Designing an antibody Fv against a ferredoxin oxidoreductase subunit

How does an antibody grip a surface where acidic side chains lie close to nonpolar ones, many of them on loops? Carboxylates are costly to take out of water without a polar partner, while methionine, proline and isoleucine favor being covered. This site on indolepyruvate ferredoxin oxidoreductase subunit alpha, from Ahrensia kielensis, poses both problems at once.

Target sequence: MALVIISPCLDIKDGICTTSCPVDCIYEGERMFYIHPTECIECGMCETICPVDAIRYDDEVPQGEEEFAALNDTVFRGVDGSLNEPGGWKKGQKPLSDPQKLKSLTEK

Starting Fv: VH: EVQLQQSGPELVKPGASVKMSCKASGYTFTKSIMHWVKQKPGQGLEWIGYIVPLNGNTKYNEKFKGKATLTSDKSSSTAYMELSSLTSEDSAVYYCARLGRFGYWGQGTLVTVSA VL: DIVMTQSPATLSVTPGDRVSLSCRASQSVNSFLHWYRQKSHESPRLLIKYANMLQSGIPSRFSGSGSGSDFTLSINSVEPEDVGVYYCQNGYNNSFTFGSGTKLEIK

The two are predicted to dock like this:
Amino acid sequence: MALVIISPCLDIKDGICTTSCPVDCIYEGERMFYIHPTECIECGMCETICPVDAIRYDDEVPQGEEEFAALNDTVFRGVDGSLNEPGGWKKGQKPLSDPQKLKSLTEK
Amino acid sequence: EVQLQQSGPELVKPGASVKMSCKASGYTFTKSIMHWVKQKPGQGLEWIGYIVPLNGNTKYNEKFKGKATLTSDKSSSTAYMELSSLTSEDSAVYYCARLGRFGYWGQGTLVTVSA
Amino acid sequence: DIVMTQSPATLSVTPGDRVSLSCRASQSVNSFLHWYRQKSHESPRLLIKYANMLQSGIPSRFSGSGSGSDFTLSINSVEPEDVGVYYCQNGYNNSFTFGSGTKLEIK
Repeated sequence: MALVIISPCLDIKDGICTTSCPVDCIYEGERMFYIHPTECIECGMCETICPVDAIRYDDEVPQGEEEFAALNDTVFRGVDGSLNEPGGWKKGQKPLSDPQKLKSLTEK
Repeated sequence: EVQLQQSGPELVKPGASVKMSCKASGYTFTKSIMHWVKQKPGQGLEWIGYIVPLNGNTKYNEKFKGKATLTSDKSSSTAYMELSSLTSEDSAVYYCARLGRFGYWGQGTLVTVSA
Repeated sequence: DIVMTQSPATLSVTPGDRVSLSCRASQSVNSFLHWYRQKSHESPRLLIKYANMLQSGIPSRFSGSGSGSDFTLSINSVEPEDVGVYYCQNGYNNSFTFGSGTKLEIK
């Protein structure tokens, strides 16, 4: 169980959520932020401060947002399917490459 | 089944310190945050602060900075709160809790400060 | 800090009455408002999360409504076991403040 960032974050990238995370498990991507699925401790602090309501518990994702929710896992997976565990986000580090799925979801 | 078992009541003198415990079971202790709440007799609930067992990070209500110190021990799944420089204003029941969507509370620890 | 104001402070009712308990936040908390009930000599119990989500095991006569800064807990037919103190609790913006409570009594 973790929290996930979904489509309202796309191309907004407010980022205030990163200041609330007590374990630094929220990572900057190119077009949105992502929450690491196993570093997250399910505290919910990021959900309440997001100005665009882009953060949900992974068992309370709205209908139609399932593909966006899945990107929070996909972005941390290597080609062999293994989950990378970066050990915490540092402000100013190079943004993660957005999953290819994100680009295809949004070019319509 | 989630349970938060708190240590027993404490009778202490003004100026002393007291340390109480909250033992968690039924969930992964390091995959949560532990809050502490004060309730004076016949009065409402007052948030003290939280600890993150995974990394030891804490946040305090400004009113309780210098009064309360939160720690935890991952190996025993136990959170601790120490209250220092006790006065009669510190006489209360103190709860550990998982607040928000979880809503689990310990049974409370009664602290009585008496000369 | 977000101040949570509850009214009335005490509510005395007859079994079967419909009652409404008010909680007002000093600024918007969106839907991040939780309701607890504390019976005498017990720890608080979560009744409703996110303003309107009734918790498992809580009777359906309880309901919550509101968003932003004004919230209501309703009991559509009060029963004797509903006595206790009801607290609202803000979860917005890493603020964890409680309201002052509404004591519900049976006449």

Residues are numbered sequentially along each chain, and binder residues carry the prefix VH or VL. Every structure and outcome here is a computational model's view of the interface, with nothing measured in a laboratory.

At the start, VH Ile33, Tyr50 and Val52 cover a nonpolar patch formed by target Pro22, Ile41, Cys43 and Met45. VH Arg101 and VL Lys49 meet the acidic stretch at target Asp59 and Glu60, while the VL loops lie over target Glu47 and Thr48. Each round makes replacements in the parent, the best design so far, and is compared with it.

1. What does VH S32Y do in CDR-H1? Prediction: the variant ranks far lower. VH Ser32 only grazes target Ile41, and with tyrosine the complex cannot be modelled reliably. A large ring may not fit where the small serine sits. The parent stays.

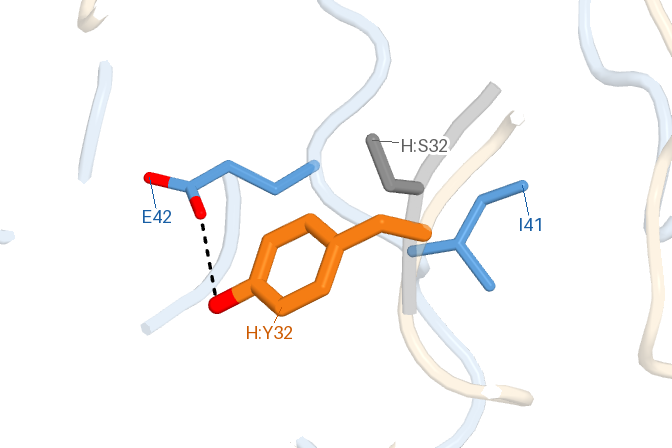
VH S32Y beside target Ile41 and Glu42, with the old side chain in gray, the new one in orange and target residues in blue. Throughout, dashed lines are the polar contacts of just the one model drawn; the text goes by what most predictions agree on, which may be fewer bonds.

2. How does the framework replacement VL K49G fare? Prediction: predicted affinity decreases. VL Lys49 forms a salt bridge with target Glu60, which glycine cannot supply. The variant has no dependable pose, so the lost charge pair is an inferred cause. Lysine is kept.

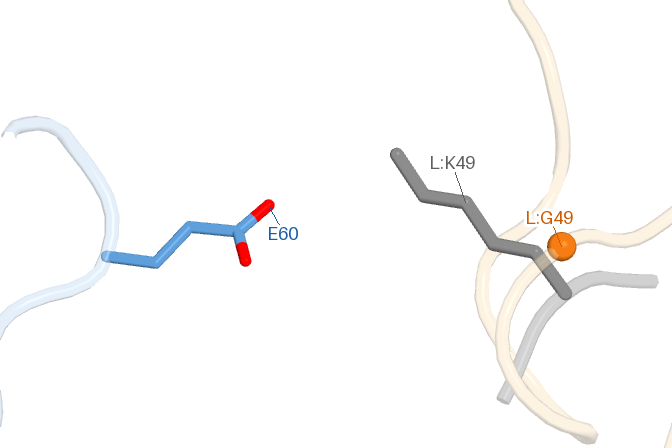
VL K49G beside target Glu60.

3. What follows from VH S32N/I33L with VL F32L/N94G? Prediction: this combination ranks lower and is dropped. In the parent, VH Ser32 borders the nonpolar patch, VH Ile33 covers target Ile41, Cys43 and Met45, VL Phe32 rests on target Glu47 and Thr48, and VL Asn94 touches target Met45. Reshaping or shrinking these side chains may loosen the fit, but the new placement is uncertain and no single replacement can be blamed.

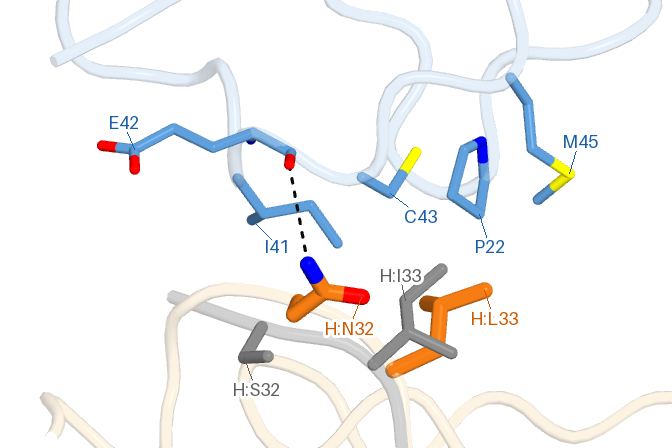
VH S32N/I33L with target Pro22, Ile41, Glu42, Cys43 and Met45.

4. Where does VH V52K/N57V/R101F with VL N94Y rank? Prediction: far lower, leaving the parent in place. Phenylalanine cannot reproduce the salt bridges from VH Arg101 to target Asp59 and Glu60, and valine lacks the amide with which VH Asn57 bonds to the target Pro22 backbone. Lysine also brings charge to a nonpolar contact with that proline, and tyrosine adds bulk near target Met45. Without a trustworthy pose, each is only a candidate cause.

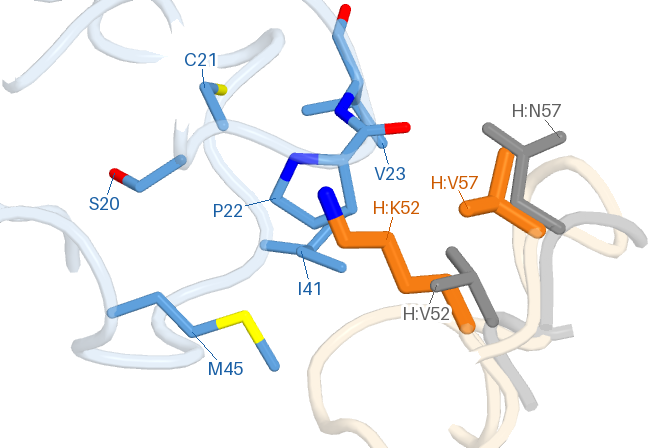
VH V52K/N57V laid onto the parent's pose, near target Pro22, Val23, Ile41 and Met45.

5. What about VH I33Y/N55Y/R101E with VL N94I? Prediction: predicted affinity decreases sharply, and the set is discarded. No clear binding geometry emerges. Glutamate at VH 101 would face target Asp59 and Glu60, making repulsion plausible. However, the other replacements also alter the packing around target Met45 and remove the VH Asn55 amide that bonds to the target Pro22 backbone.

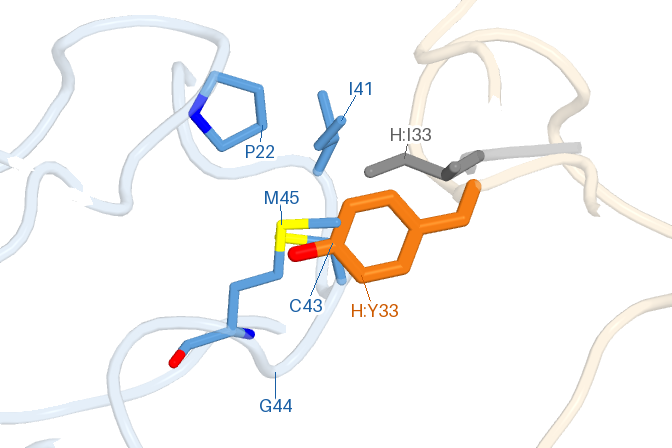
VH I33Y laid onto the parent's pose, near target Pro22, Ile41, Cys43 and Met45.

6. How does the design respond to VH K31N with VL F32K, one in each chain's first CDR? Prediction: it ranks far lower, so the parent stands. VH Lys31 hydrogen-bonds to the backbone of target Thr38 and Cys40, and VL Phe32 lies against target Glu47 and Thr48. Both anchors change together, but the variant's placement is too uncertain for contacts to explain the drop.

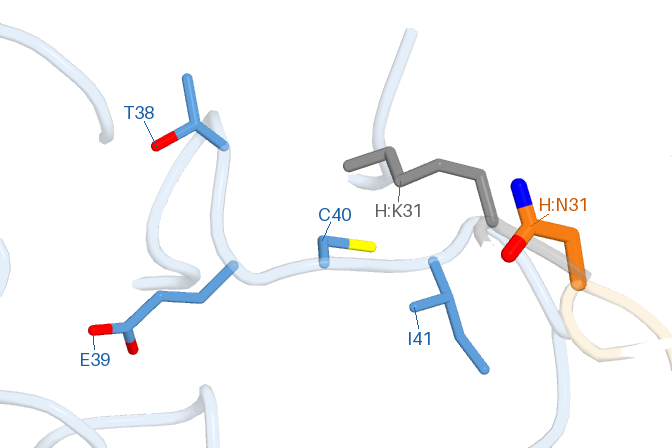
VH K31N near target Thr38, Glu39, Cys40 and Ile41.

7. What is the effect of VH T30V in CDR-H1 with VL G91A in CDR-L3? Prediction: predicted affinity decreases, and neither is kept. The original residues only brush target Ile41 and Thr48, respectively, and the variant lacks a reliable pose. Contacts explain little here, though losing a hydroxyl or glycine's flexibility could alter loop shape.

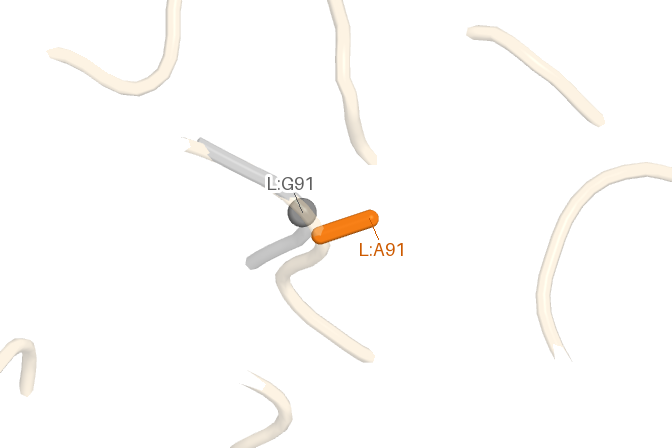
VL G91A, with no target residue close enough to be drawn.

8. What happens with VH K31S and VL N93D? Prediction: the pair ranks far lower and is set aside. Serine is probably too short for the bonds that VH Lys31 makes to the target backbone. VL Asn93 bonds through its own backbone to target Thr48 and touches target Ile49, so aspartate would add negative charge near an already acidic surface. Both explanations are tentative, since the model finds no convincing placement.

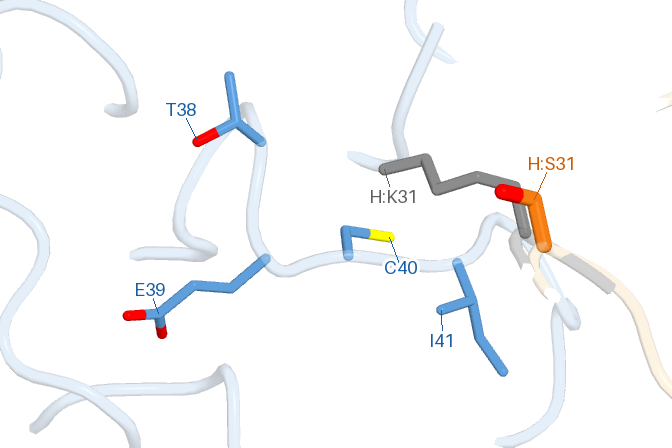
VH K31S near target Thr38, Glu39, Cys40 and Ile41.

9. How does VH Y50G in CDR-H2 compare? Prediction: it ranks lower. The VH Tyr50 ring lies against target Met45, and aromatic rings are good partners for methionine's polarizable sulfur. Glycine presumably leaves that side chain less covered, although its pose is unresolved. Tyrosine stays.

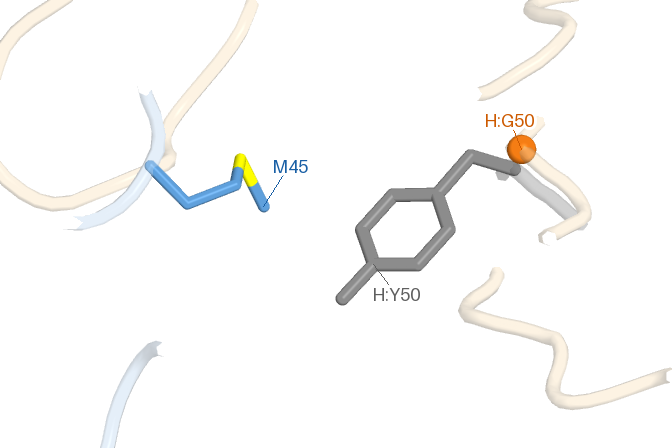
VH Y50G beside target Met45.

10. What comes of VH V52L in CDR-H2 with VL F32K? Prediction: predicted affinity increases, and this becomes the parent. VH Leu52 keeps valine's contact with target Pro22. VL Lys32 trades ring packing for a salt bridge to target Glu47, a hydrogen bond to its backbone and contact with target Asp53, chemistry that suits this acidic area. The pose shifts: VH Leu54 reaches target Pro22, VL Asn30 target Asp53, and VL Tyr50 target Arg56. Meanwhile VH Lys31 loses its bonds to the target backbone, and VH Ile33 leaves target Ile41. Since round 6 also contains VL F32K, its value seems to depend on the accompanying residues.

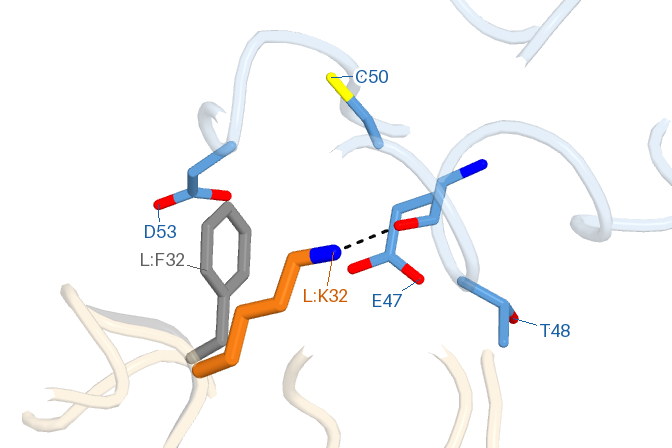
VL F32K with target Glu47, Thr48, Cys50 and Asp53, the old binder laid onto the new pose.

11. What does VL F96L do in CDR-L3? Prediction: the variant ranks lower and is not carried forward. VL Phe96 rests against target Thr48, whereas leucine makes no lasting target contact. The VL Lys32 salt bridge and the backbone bond between VL Asn94 and target Thr48 also disappear, despite new CDR-L1 bonds to target Pro51 and Asp53. The ring may help position the VL loops.

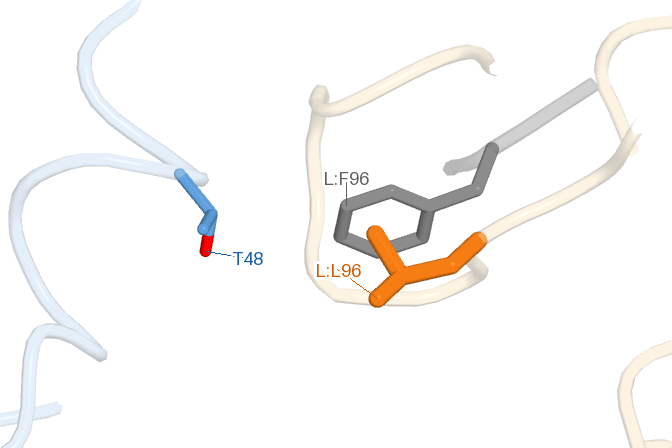
VL F96L beside target Thr48.

12. How does VH K31N fare alone in this parent? Prediction: it ranks higher and is adopted. Lysine and asparagine both lie against target Ile41, so contacts do not explain the gain. Lysine has already lost its bonds to the target backbone, which may make it easier to replace. This design differs from the round 6 variant only by VH V52L, pointing to a large role for that leucine in this background.

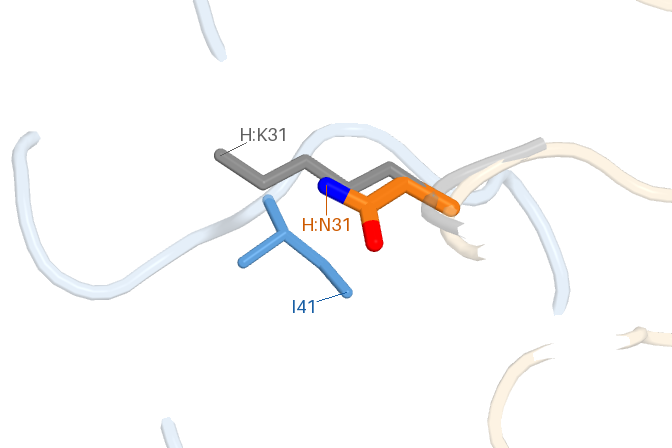
VH K31N beside target Ile41.

13. Where does VH G100N in CDR-H3 with VL Y50L in CDR-L2 land? Prediction: about level with the parent, which is retained. VH Asn100 adds a hydrogen bond to target Thr48 where glycine has no stable contact. VL Leu50 gives up tyrosine's bond to target Glu47 and contact with target Arg56, touching target Glu60 instead. Gain and loss may cancel, or both may be minor.

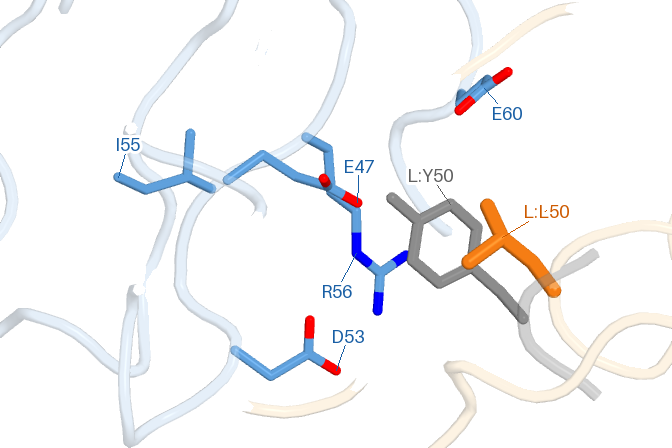
VL Y50L among target Glu47, Asp53, Ile55, Arg56 and Glu60.

14. What does adding a hydroxyl through VL F96Y do? Prediction: predicted affinity is essentially unchanged, and so the parent stays. Tyrosine touches target Thr48 more lightly than phenylalanine does. VL Ser31 and Lys32 gain polar contacts with target Asp53, while VL Tyr92 and Asn94 lose bonds to the backbone of target Pro51 and Thr48, respectively. The exchange appears roughly even.

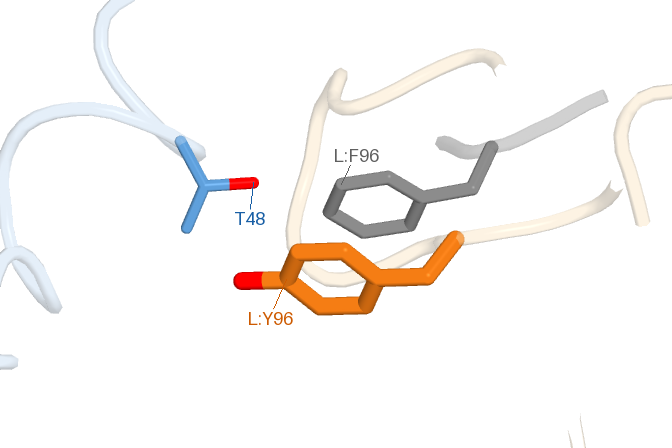
VL F96Y beside target Thr48.

15. What results from VH L54Y/G100Q with VL S95T/F96Y? Prediction: the combination ranks higher, and all four replacements enter the parent. In CDR-H2, VH Tyr54 extends leucine's contact with target Pro22 across target Val23 and Ile41, plausibly covering more nonpolar surface. VL Tyr96 now hydrogen-bonds to target Thr48, and VL Asn94 gains a bond there while leaving target Ile49. VL Tyr92 loses its bond to target Pro51. VH Gln100 only skims the target around Gly44 and Thr48, and VL 95 has no lasting contact before or after. No replacement can take sole credit, and VL F96Y alone is neutral.

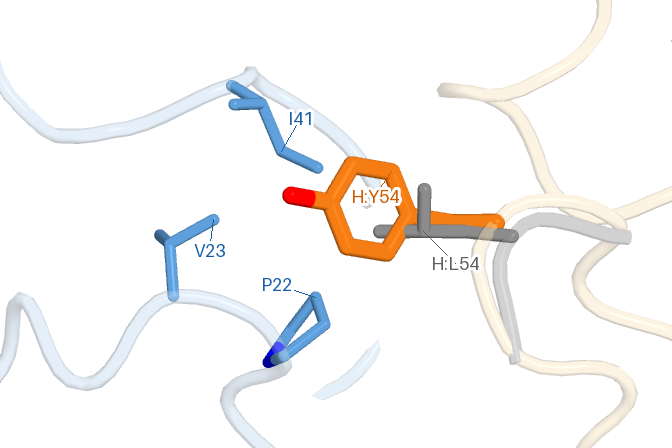
VH L54Y with target Pro22, Val23 and Ile41.

16. How does VL Y96P compare? Prediction: predicted affinity decreases, so tyrosine remains. Proline loses the hydrogen bond to target Thr48 and may distort CDR-L3. VL Lys32 also loses its salt bridge, and VH Leu52 lifts off target Cys43 and Met45. New contacts, including a bond from VH Gln100 to the target Gly44 backbone, apparently do not compensate.

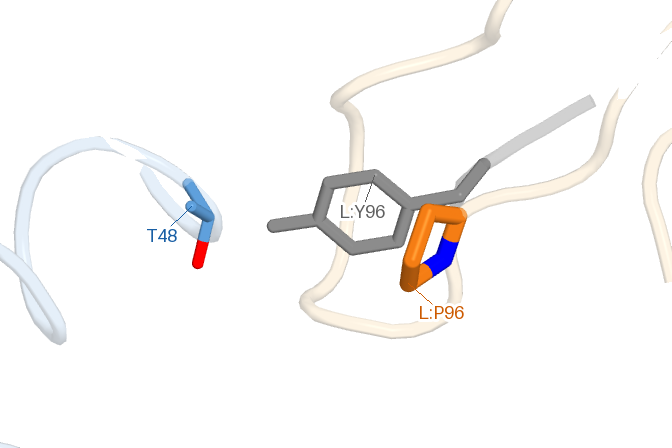
VL Y96P beside target Thr48.

17. What happens with VH L52S/R101I and VL S31G/G91D? Prediction: the variant ranks far lower and is discarded. Serine offers little to the nonpolar patch under VH Leu52, and isoleucine cannot form the salt bridges of VH Arg101. VL Ser31 only grazes target Asp53 and Arg56, while aspartate at VL 91 would put bulk and charge near target Thr48. With no dependable pose, these possible causes cannot be separated.

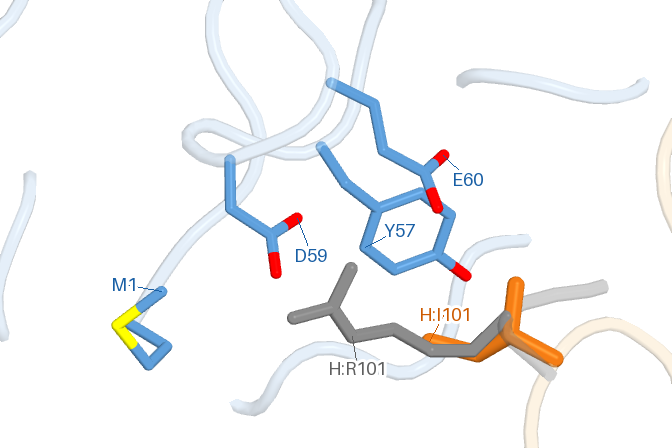
VH R101I with target Met1, Tyr57, Asp59 and Glu60.

The best design is that of round 15, carrying VH K31N/V52L/L54Y/G100Q and VL F32K/S95T/F96Y. It ranks far higher than the start, and its interface is predicted with confidence.

Final Fv: VH: EVQLQQSGPELVKPGASVKMSCKASGYTFTNSIMHWVKQKPGQGLEWIGYILPYNGNTKYNEKFKGKATLTSDKSSSTAYMELSSLTSEDSAVYYCARLQRFGYWGQGTLVTVSA VL: DIVMTQSPATLSVTPGDRVSLSCRASQSVNSKLHWYRQKSHESPRLLIKYANMLQSGIPSRFSGSGSGSDFTLSINSVEPEDVGVYYCQNGYNNTYTFGSGTKLEIK

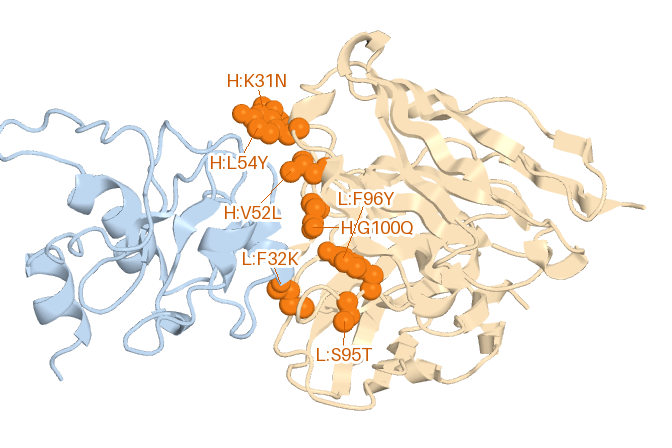
The whole final complex, with the target in pale blue, the binder in pale orange and side chains that differ from the start as orange spheres.

What does this target want from a binder? Over target Pro22, Val23, Ile41, Cys43 and Met45, the predictions favor nonpolar and aromatic cover from VH Ile33, Tyr50, Leu52 and Tyr54, with the most direct evidence for VH Tyr50 and Leu52. Opposite the acids they favor positive charge: VL Lys32 for target Glu47, VL Lys49 for target Glu60, and VH Arg101 for target Asp59 and Glu60, although the arginine is never replaced alone. At target Thr48 they favor hydrogen bonds from VL Asn94 and an aromatic ring, phenylalanine or tyrosine, at VL 96.

The predictions disfavor tyrosine at VH 32, glycine at VH 50 or VL 49, and leucine or proline at VL 96. New acidic residues near this surface also look unfavorable, though they appear only in combinations. Finally, each preference belongs to its parent, since replacements that rank lower in one background can rank higher in another.